# Designing a minibinder against a DUF6284 family protein

The starting design was a helical minibinder of 92 residues, aimed at a DUF6284 family protein from Micromonosporaceae, or possibly one domain of it.

Target sequence: MGKVPLHSLDLGQEPSINDLAAIEREWPLIEAELAVLDAEIALIYAADRGGPSPLDWRRLRRAEARVTRVAAELAARPVAWKAVA

Starting binder sequence: SKEAARKLRKAIKDFKKDPSEENFKELIKLIEEFLKEDISEKDKERIEKQEIIIIYGFNQIIKGEATPEDLDGLELAIETLDKLVLRIELRQ

Predicted starting complex, target first:
């Protein structure tokens, strides 16, 4: 139980230090997953324009491989280069 | 639903153009409503992660403490959230 300071309560949605640290560690994975999203969206739009090209499929496969590689690197060690908080 | 996704994407765009408290509150409200939709647990986790980054970035802006790194992270989170919601909409 405790009284809450007036100014800090206006920011009561503030994320925890642990949440922020997890996000900083996972940053390279977030970026890799954005590339997969871009490739997936491009494939969906290509279906409306005569179907995906071999290049569209290659971009998806490469983006997915990058996600797999980054995820494995994060799982293997607590220290990633720039991702370590 | 497609309508829920479109409303959220509009709120994302509005917040990107003008990161006001009003637009922030509407964005968070619509994210929380979207999380109640029938979407995969993996997608919910990804959306929640972006929500956390957006909350942090907005709090840094209103405190006058946002660094260039904070702003870059906010931009990435907004873009990632928009793309997540779009992919979910397109698959419905």
């Amino acid at each position: 139980m405790g009284k809450v300071p007036l100014h800090s309560l206006d920011l009561g949605q503030e994320p925890s230090i642990n949440d922020l640290a997890a996000i900083e560690r996972e940053w390279p994975l977030i970026e890799a997953e954005l590339a997969v999203l871009d490739a997936e969206i491009a494939l969906i739009y290509a279906a409306d324009r005569g179907g995906p090209s071999p290049l569209d499929w290659r971009r998806l496969r490469r983006a997915e491989a990058r996600v797999t590689r980054v995820a494995a690197e994060l799982a293997a060690r607590p220290v990633a280069w720039k991702a370590v908080a | 639903s497609k309508e829920a996704a479109r409303k959220l994407r509009k709120a994302i765009k509005d917040f990107k153009k003008d990161p006001s408290e009003e637009n922030f509150k509407e964005l968070i409200k619509l994210i929380e409503e979207f999380l109640k939709e029938d979407i995969s647990e993996k997608d919910k986790e990804r959306i929640e992660k972006q929500e956390i980054i957006i909350i942090y970035g907005f709090n840094q802006i209103i405190k006058g403490e946002a660094t260039p790194e904070d702003l870059d992270g906010l931009e990435l989170a907004i873009e990632t959230l928009d793309k997540l919601v779009l992919r979910i909409e397109l698959r419905q």

The binder met the target with its third and fourth helices. Helix 3 lay against the target's Gln13, Pro15, Leu20, Ile23 and Trp27, while helix 4 ran from Trp27 past Leu34, Leu37 and Ile41 to Tyr45. Salt bridges reached the target's Glu26, Glu33, Asp38 and Glu40.

All structures and binding changes here were computed, and none was checked by experiment. Each variant was built on and compared with the best design so far, called the reference. Mutated positions are always the binder's.

## 1. Positions 55, 62 and 76

Mutating isoleucine 55 to methionine, isoleucine 62 to leucine and leucine 76 to alanine was predicted to diminish binding sharply. No reliable bound arrangement emerged. In helix 3, Ile55 had rested against the target's Gln13 and Pro15, and Ile62 had grazed Leu11. Leu76, in helix 4, had covered the target's Trp27 and Glu31, which alanine is probably too short to do. The starting design remained the reference.

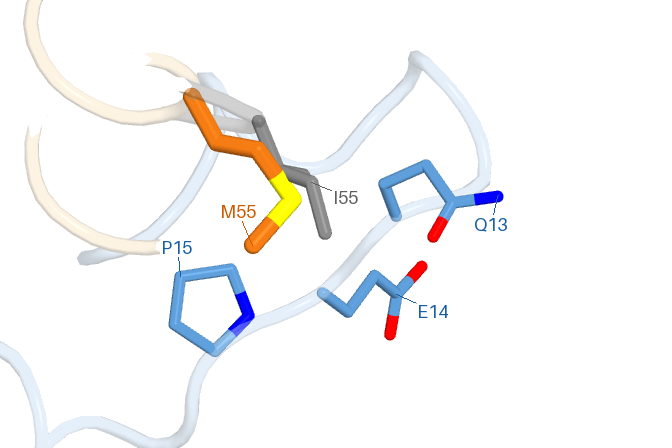
Isoleucine 55 to methionine beside Gln13, Glu14 and Pro15, with the old side chain gray, the new one orange and target residues blue. These views use one predicted model apiece and draw its polar contacts as dashes; a bond that most other predictions lack is treated as absent in the text.

## 2. Positions 46, 73 and 83

With arginine 46 to tyrosine, glycine 73 to serine and lysine 83 to arginine, the modelled interaction got weaker. Tyr46, in helix 3, still touched the target's Glu33 but could not form the salt bridge. In helix 4, Ser73 leaned on the target's Trp27 and Arg83 kept the lysine's partners. The binder's Ile52 and Glu79 lost the target's Ile23 and Leu34, respectively, though other packing appeared. No single cause stood out, and the variant was dropped.

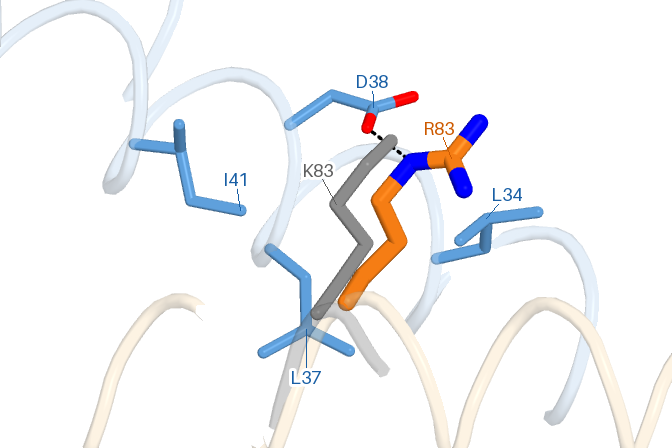
Lysine 83 to arginine, with the target's Leu34, Leu37, Asp38 and Ile41.

## 3. Positions 46, 56 and 73

The variant with arginine 46 to methionine, tyrosine 56 to histidine and glycine 73 to arginine was predicted to bind better. Met46 traded the salt bridge for packing against the target's Ile30 and Glu33, while His56 in helix 3 stayed on Leu20. Where glycine had only brushed the target's Trp27, Arg73 lay against it and paired with Glu24. Arginine plausibly suited an aromatic ring beside an acid, though the binder also repositioned, bringing its Glu69 near that same acid. All three mutations entered the reference.

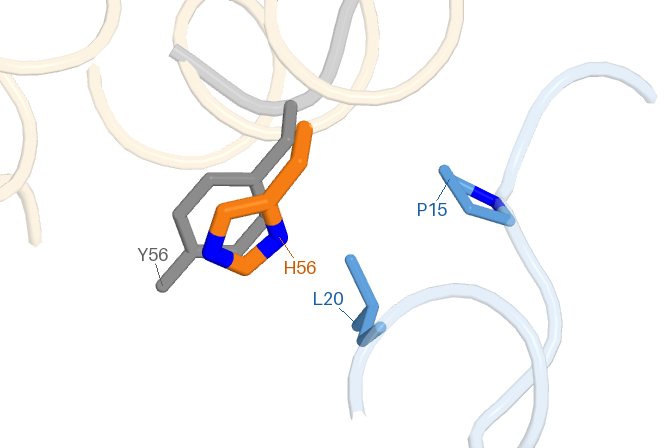
Tyrosine 56 to histidine, near the target's Pro15 and Leu20.

## 4. Positions 55, 73 and 83

Isoleucine 55 to glutamine, arginine 73 to isoleucine and lysine 83 to valine made the modelled interaction much weaker. Ile73 kept the target's Trp27 but lost the Glu24 salt bridge. Val83 reached the target's Leu34 and Leu37 but no longer Asp38 or Ile41. As the binder moved, Gln55 met the target's Leu11 instead of Pro15. Removing two positive charges from an acidic surface was a likely cost, and the reference stood.

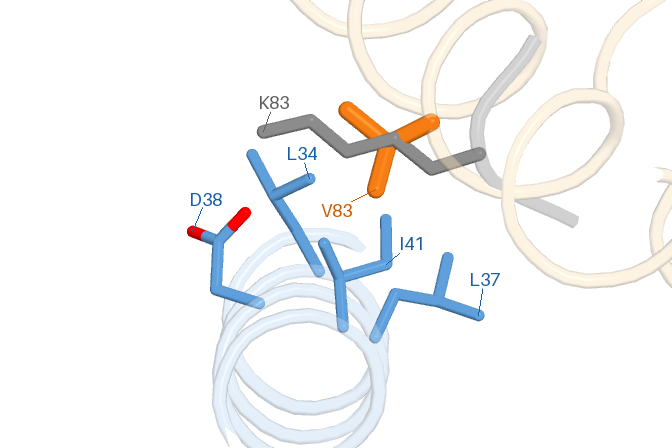
Lysine 83 to valine, beside the target's Leu34, Leu37, Asp38 and Ile41.

## 5. Position 87

On its own, arginine 87 to asparagine was predicted to diminish binding. This helix 4 arginine had lain along the target's Leu37 and formed a salt bridge with Glu40. Asparagine touched Leu37 and Ile41 but offered Glu40 only a hydrogen bond, and the binder's Arg91 lost its own bridge to that acid. A neutral amide apparently could not replace the charge, so arginine stayed.

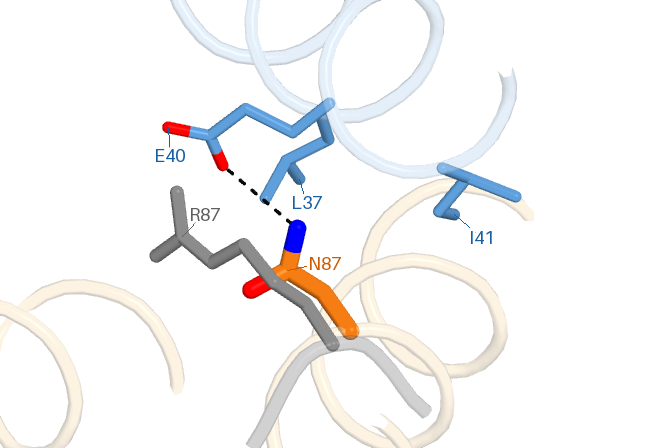
Arginine 87 to asparagine, with the target's Leu37, Glu40 and Ile41.

## 6. Positions 21, 53 and 90

Glutamate 21 to glutamine, isoleucine 53 to histidine and leucine 90 to lysine gave a variant predicted to bind far worse. Position 21, in helix 2, lost a marginal contact with the target's Pro5. His53 in helix 3 kept the target's Ile23 and Trp27 and added Ile30, while Lys90 in helix 4 kept Ile44 and Tyr45. Polar groups may have been poorly tolerated on these hydrophobic patches. The binder also moved, its Arg91 lost the bridge to the target's Glu40, and the mutations were discarded.

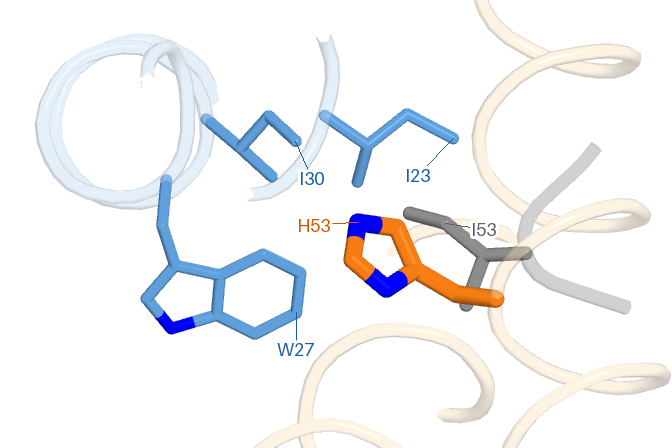
Isoleucine 53 to histidine, among the target's Ile23, Trp27 and Ile30.

## 7. Positions 49, 53 and 79

The modelled interaction weakened with lysine 49 to arginine, isoleucine 53 to glutamine and glutamate 79 to leucine. Arg49, in helix 3, added a salt bridge to the target's Glu33 alongside that to Glu26, but left Ile23. Gln53 put an amide against the target's Ile23 and Trp27, and position 79 in helix 4 still only skimmed Leu34. Poorer hydrophobic packing may have outweighed the added bridge. None was kept.

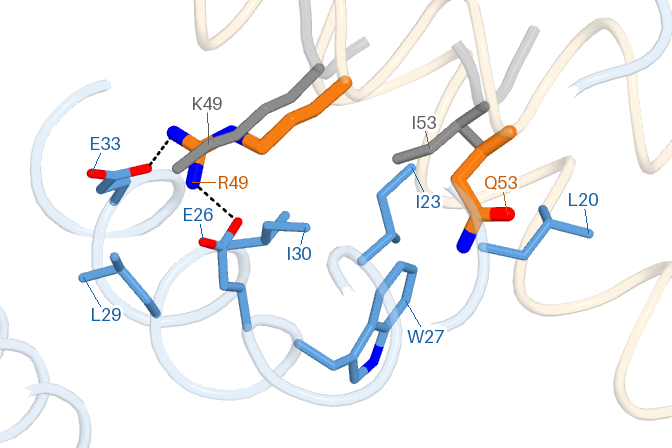
Lysine 49 to arginine and isoleucine 53 to glutamine, near the target's Ile23, Glu26, Trp27 and Glu33.

## 8. Position 59

Asparagine 59 to tyrosine left predicted binding about the same. This helix 3 position had just reached the target's loop at Gln13, Glu14 and Pro15, and the ring settled against Leu9, Gln13 and Glu14. Added contact with a possibly flexible loop seemed to earn little, so asparagine was retained.

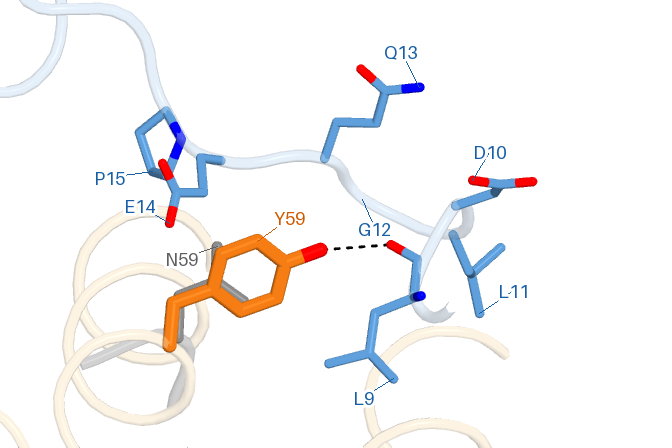
Asparagine 59 to tyrosine, along the target's Leu9 through Pro15.

## 9. Positions 76, 84 and 87

Together, leucine 76 to tryptophan, leucine 84 to methionine and arginine 87 to lysine made little difference to the modelled interaction. Trp76 added the target's Ile30 and Glu31 to Trp27 and Leu34. Further along helix 4, Met84 stayed on the target's Leu37 and Lys87 preserved the Glu40 bridge. The binder shifted, however, and its Arg91 lost that acid, so gains and losses may have cancelled. The reference was unchanged.

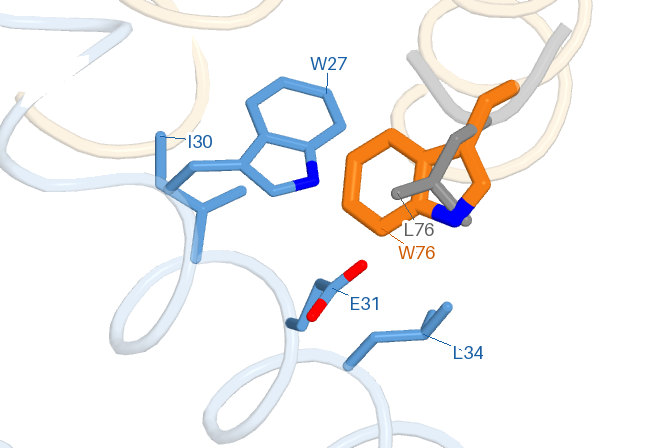
Leucine 76 to tryptophan, with the target's Trp27, Ile30, Glu31 and Leu34.

## 10. Positions 21, 28 and 84

Predicted binding held level with glutamate 21 to glutamine, isoleucine 28 to glutamate and leucine 84 to isoleucine. Both helix 2 positions were peripheral: Gln21 made no lasting contact, and Glu28 grazed the target's Leu9. Ile84 covered the target's Leu37 as leucine had. The variant was set aside, but it suggested that Gln21 had not driven the loss in variant 6.

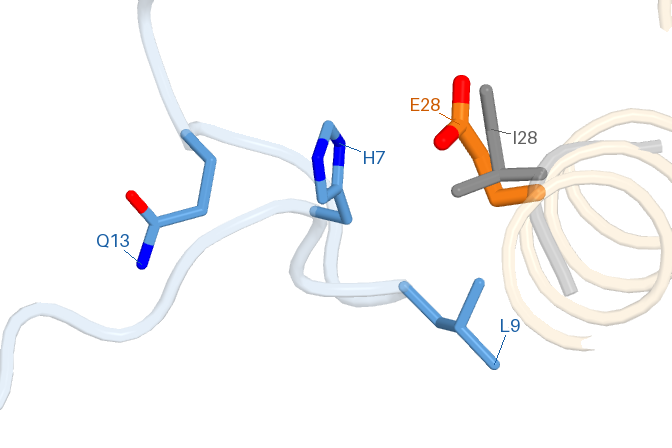
Isoleucine 28 to glutamate, near the target's His7, Leu9 and Gln13.

## 11. Position 76

The single mutation leucine 76 to phenylalanine was predicted to boost binding. Leucine had touched the target's Trp27 and Leu34, and the ring extended that coverage to Ile30 and Glu31. The binder's Thr80 also gained contact with Leu34. Phenylalanine probably filled this largely hydrophobic patch more completely. Tryptophan had reached the same residues without a net gain, but it was bulkier and came with other mutations. Phe76 joined the reference.

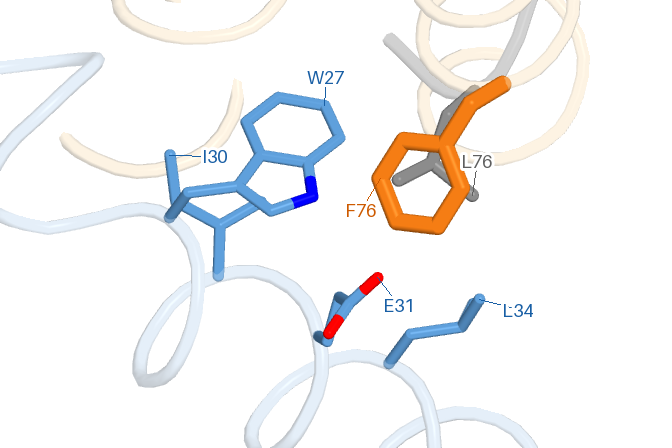
Leucine 76 to phenylalanine, among the target's Trp27, Ile30, Glu31 and Leu34.

## 12. Positions 50, 73 and 76

A variant combining glutamine 50 to aspartate, arginine 73 to tryptophan and phenylalanine 76 to tyrosine was predicted to bind much worse. Asp50, in helix 3, lost a faint contact with the target's Ile30. Trp73 lay against the target's Ile23, Glu24 and Trp27 without a salt bridge. The binder repositioned, and Tyr76 no longer reached the target's Ile30 or Leu34. Lost charge pairing and a hydroxyl near hydrophobic residues were both plausible costs. The reference stood.

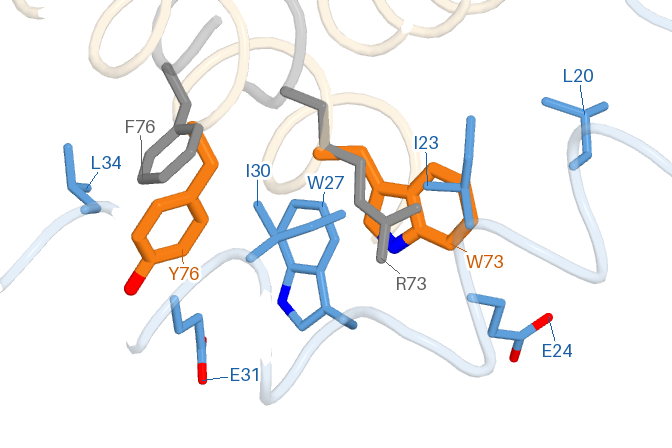
Phenylalanine 76 to tyrosine and arginine 73 to tryptophan, near the target's Glu24, Trp27, Ile30 and Leu34.

## 13. Positions 48, 69 and 80

With glutamate 48 to serine, glutamate 69 to lysine and threonine 80 to alanine, the modelled interaction got stronger. Position 48, in helix 3, stayed clear of the target. In helix 4, Lys69 formed a new salt bridge with the target's Glu24, while Ala80 touched Leu34 more lightly than threonine had. The binder's Lys42 also paired with the target's Glu33. Better charge complementarity was a reasonable explanation, though no mutation was isolated. All three were carried forward.

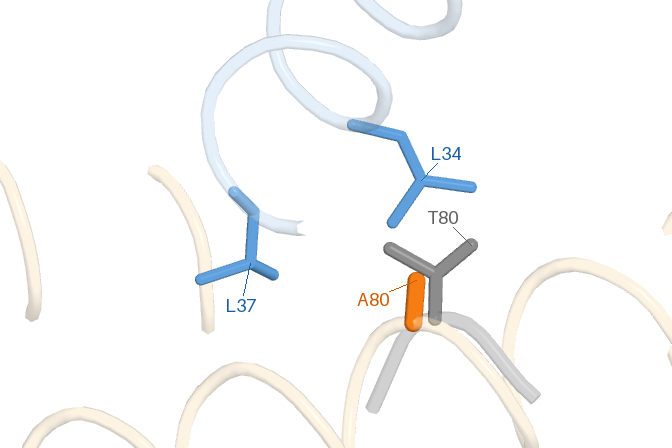
Threonine 80 to alanine, beside the target's Leu34 and Leu37.

## 14. Position 51

Glutamate 51 to lysine had no clear effect on predicted binding. Neither side chain at this helix 3 position engaged the target, suggesting that positive charge did little without a partner in reach. Glutamate stayed.

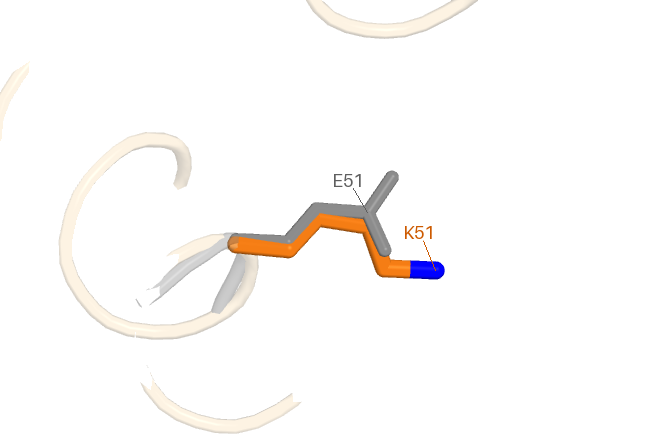
Glutamate 51 to lysine, with no target residue close enough to be drawn.

## 15. Positions 43, 51 and 91

The modelled interaction was essentially unchanged by aspartate 43 to glutamate, glutamate 51 to lysine and arginine 91 to leucine. The two helix 3 positions remained out of contact. At the end of helix 4, Leu91 rested on the target's Ile44 as arginine had, apparently an even exchange. These mutations were not adopted.

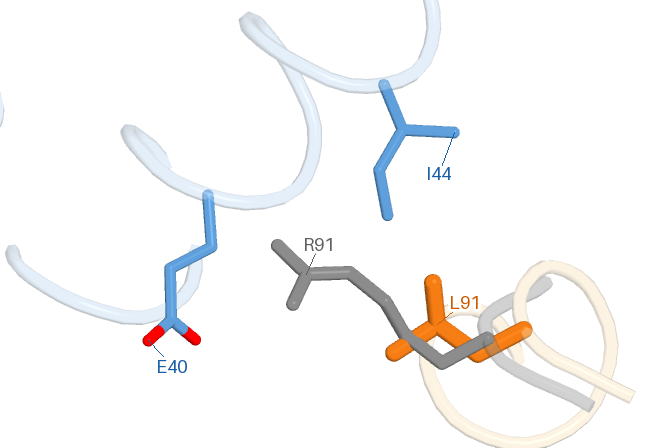
Arginine 91 to leucine, near the target's Glu40 and Ile44.

## 16. Positions 42, 59 and 76

Lysine 42 to arginine, asparagine 59 to aspartate and phenylalanine 76 to leucine were together predicted to diminish binding. Arg42, in helix 3, kept the bridge to the target's Glu33, but Asp59 brought a negative charge close to Glu14. Leu76 only grazed the target's Trp27, giving up the ring's broad coverage. That loss agreed with variant 11, and repulsion may have added to it. The reference was kept.

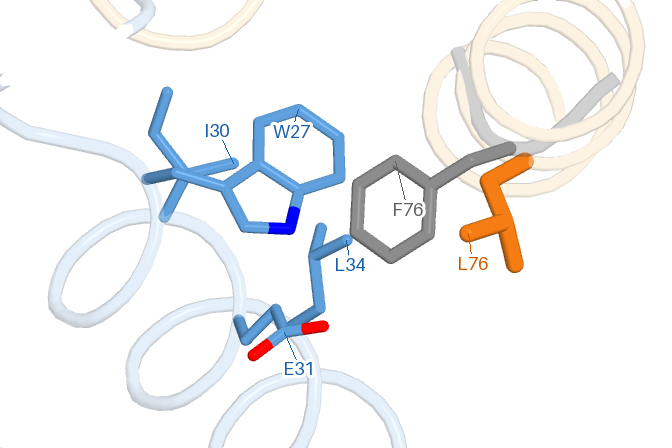
Phenylalanine 76 to leucine, with the target's Trp27, Ile30, Glu31 and Leu34.

## 17. Positions 53, 83 and 86

With isoleucine 53 to aspartate, lysine 83 to asparagine and leucine 86 to alanine, the modelled interaction became far weaker. The binder could not be placed reliably. Ile53 had covered the target's Ile23 and Trp27, Lys83 had paired with Asp38, and Leu86 in helix 4 had lain against Ile41. The mutations probably removed support from both helices at once, and they were discarded.

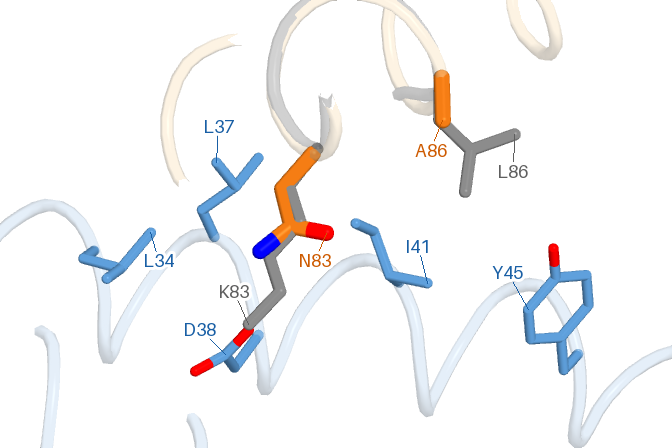
Lysine 83 to asparagine and leucine 86 to alanine, laid onto the reference's pose beside the target's Leu34, Leu37, Asp38, Ile41 and Tyr45.

## The final design and what the target wants

Variant 13 was the best overall, predicted to bind far better than the start through a confidently modelled interface. It carried Met46, Ser48, His56, Lys69, Arg73, Phe76 and Ala80.

Final binder sequence: SKEAARKLRKAIKDFKKDPSEENFKELIKLIEEFLKEDISEKDKEMISKQEIIIIHGFNQIIKGEATPKDLDRLEFAIEALDKLVLRIELRQ

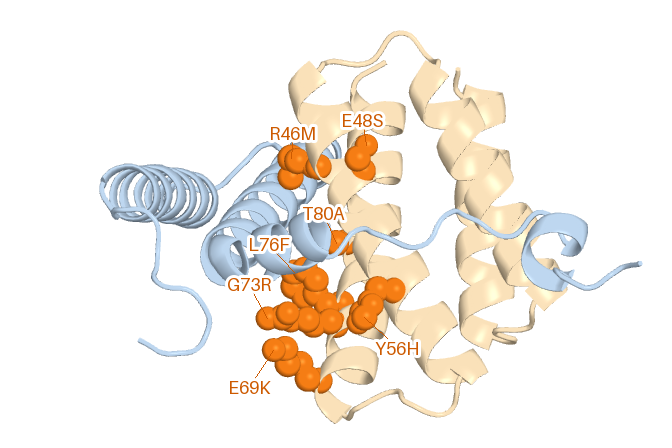
The final complex, with the target pale blue, the binder pale orange and side chains that differ from the start as orange spheres.

The predictions favored hydrophobic side chains along the target's helical face. The clearest case was the binder's Phe76, spanning the target's Trp27, Ile30, Glu31 and Leu34. The binder's Ile53 covered the target's Ile23 and Trp27, while Ile52 and Ile55 met Pro15. In helix 4, Leu84, Leu86 and Leu90 covered the target's Leu37, Ile41, Ile44 and Tyr45.

Around that face, they favored long, positive side chains within reach of an acid. The binder's Lys69 and Arg73 paired with the target's Glu24, Lys49 with Glu26, Lys42 with Glu33, Lys83 with Asp38 and Arg87 with Glu40.

The predictions argued against polar residues at binder position 53, smaller side chains at 76, and removing the charge at 73, 83 or 87, although only phenylalanine over leucine at 76 and arginine over asparagine at 87 were shown in isolation. An acid facing the target's Glu14 was also suspect. Added bulk against the target's loop and added charge without a partner brought no predicted gain.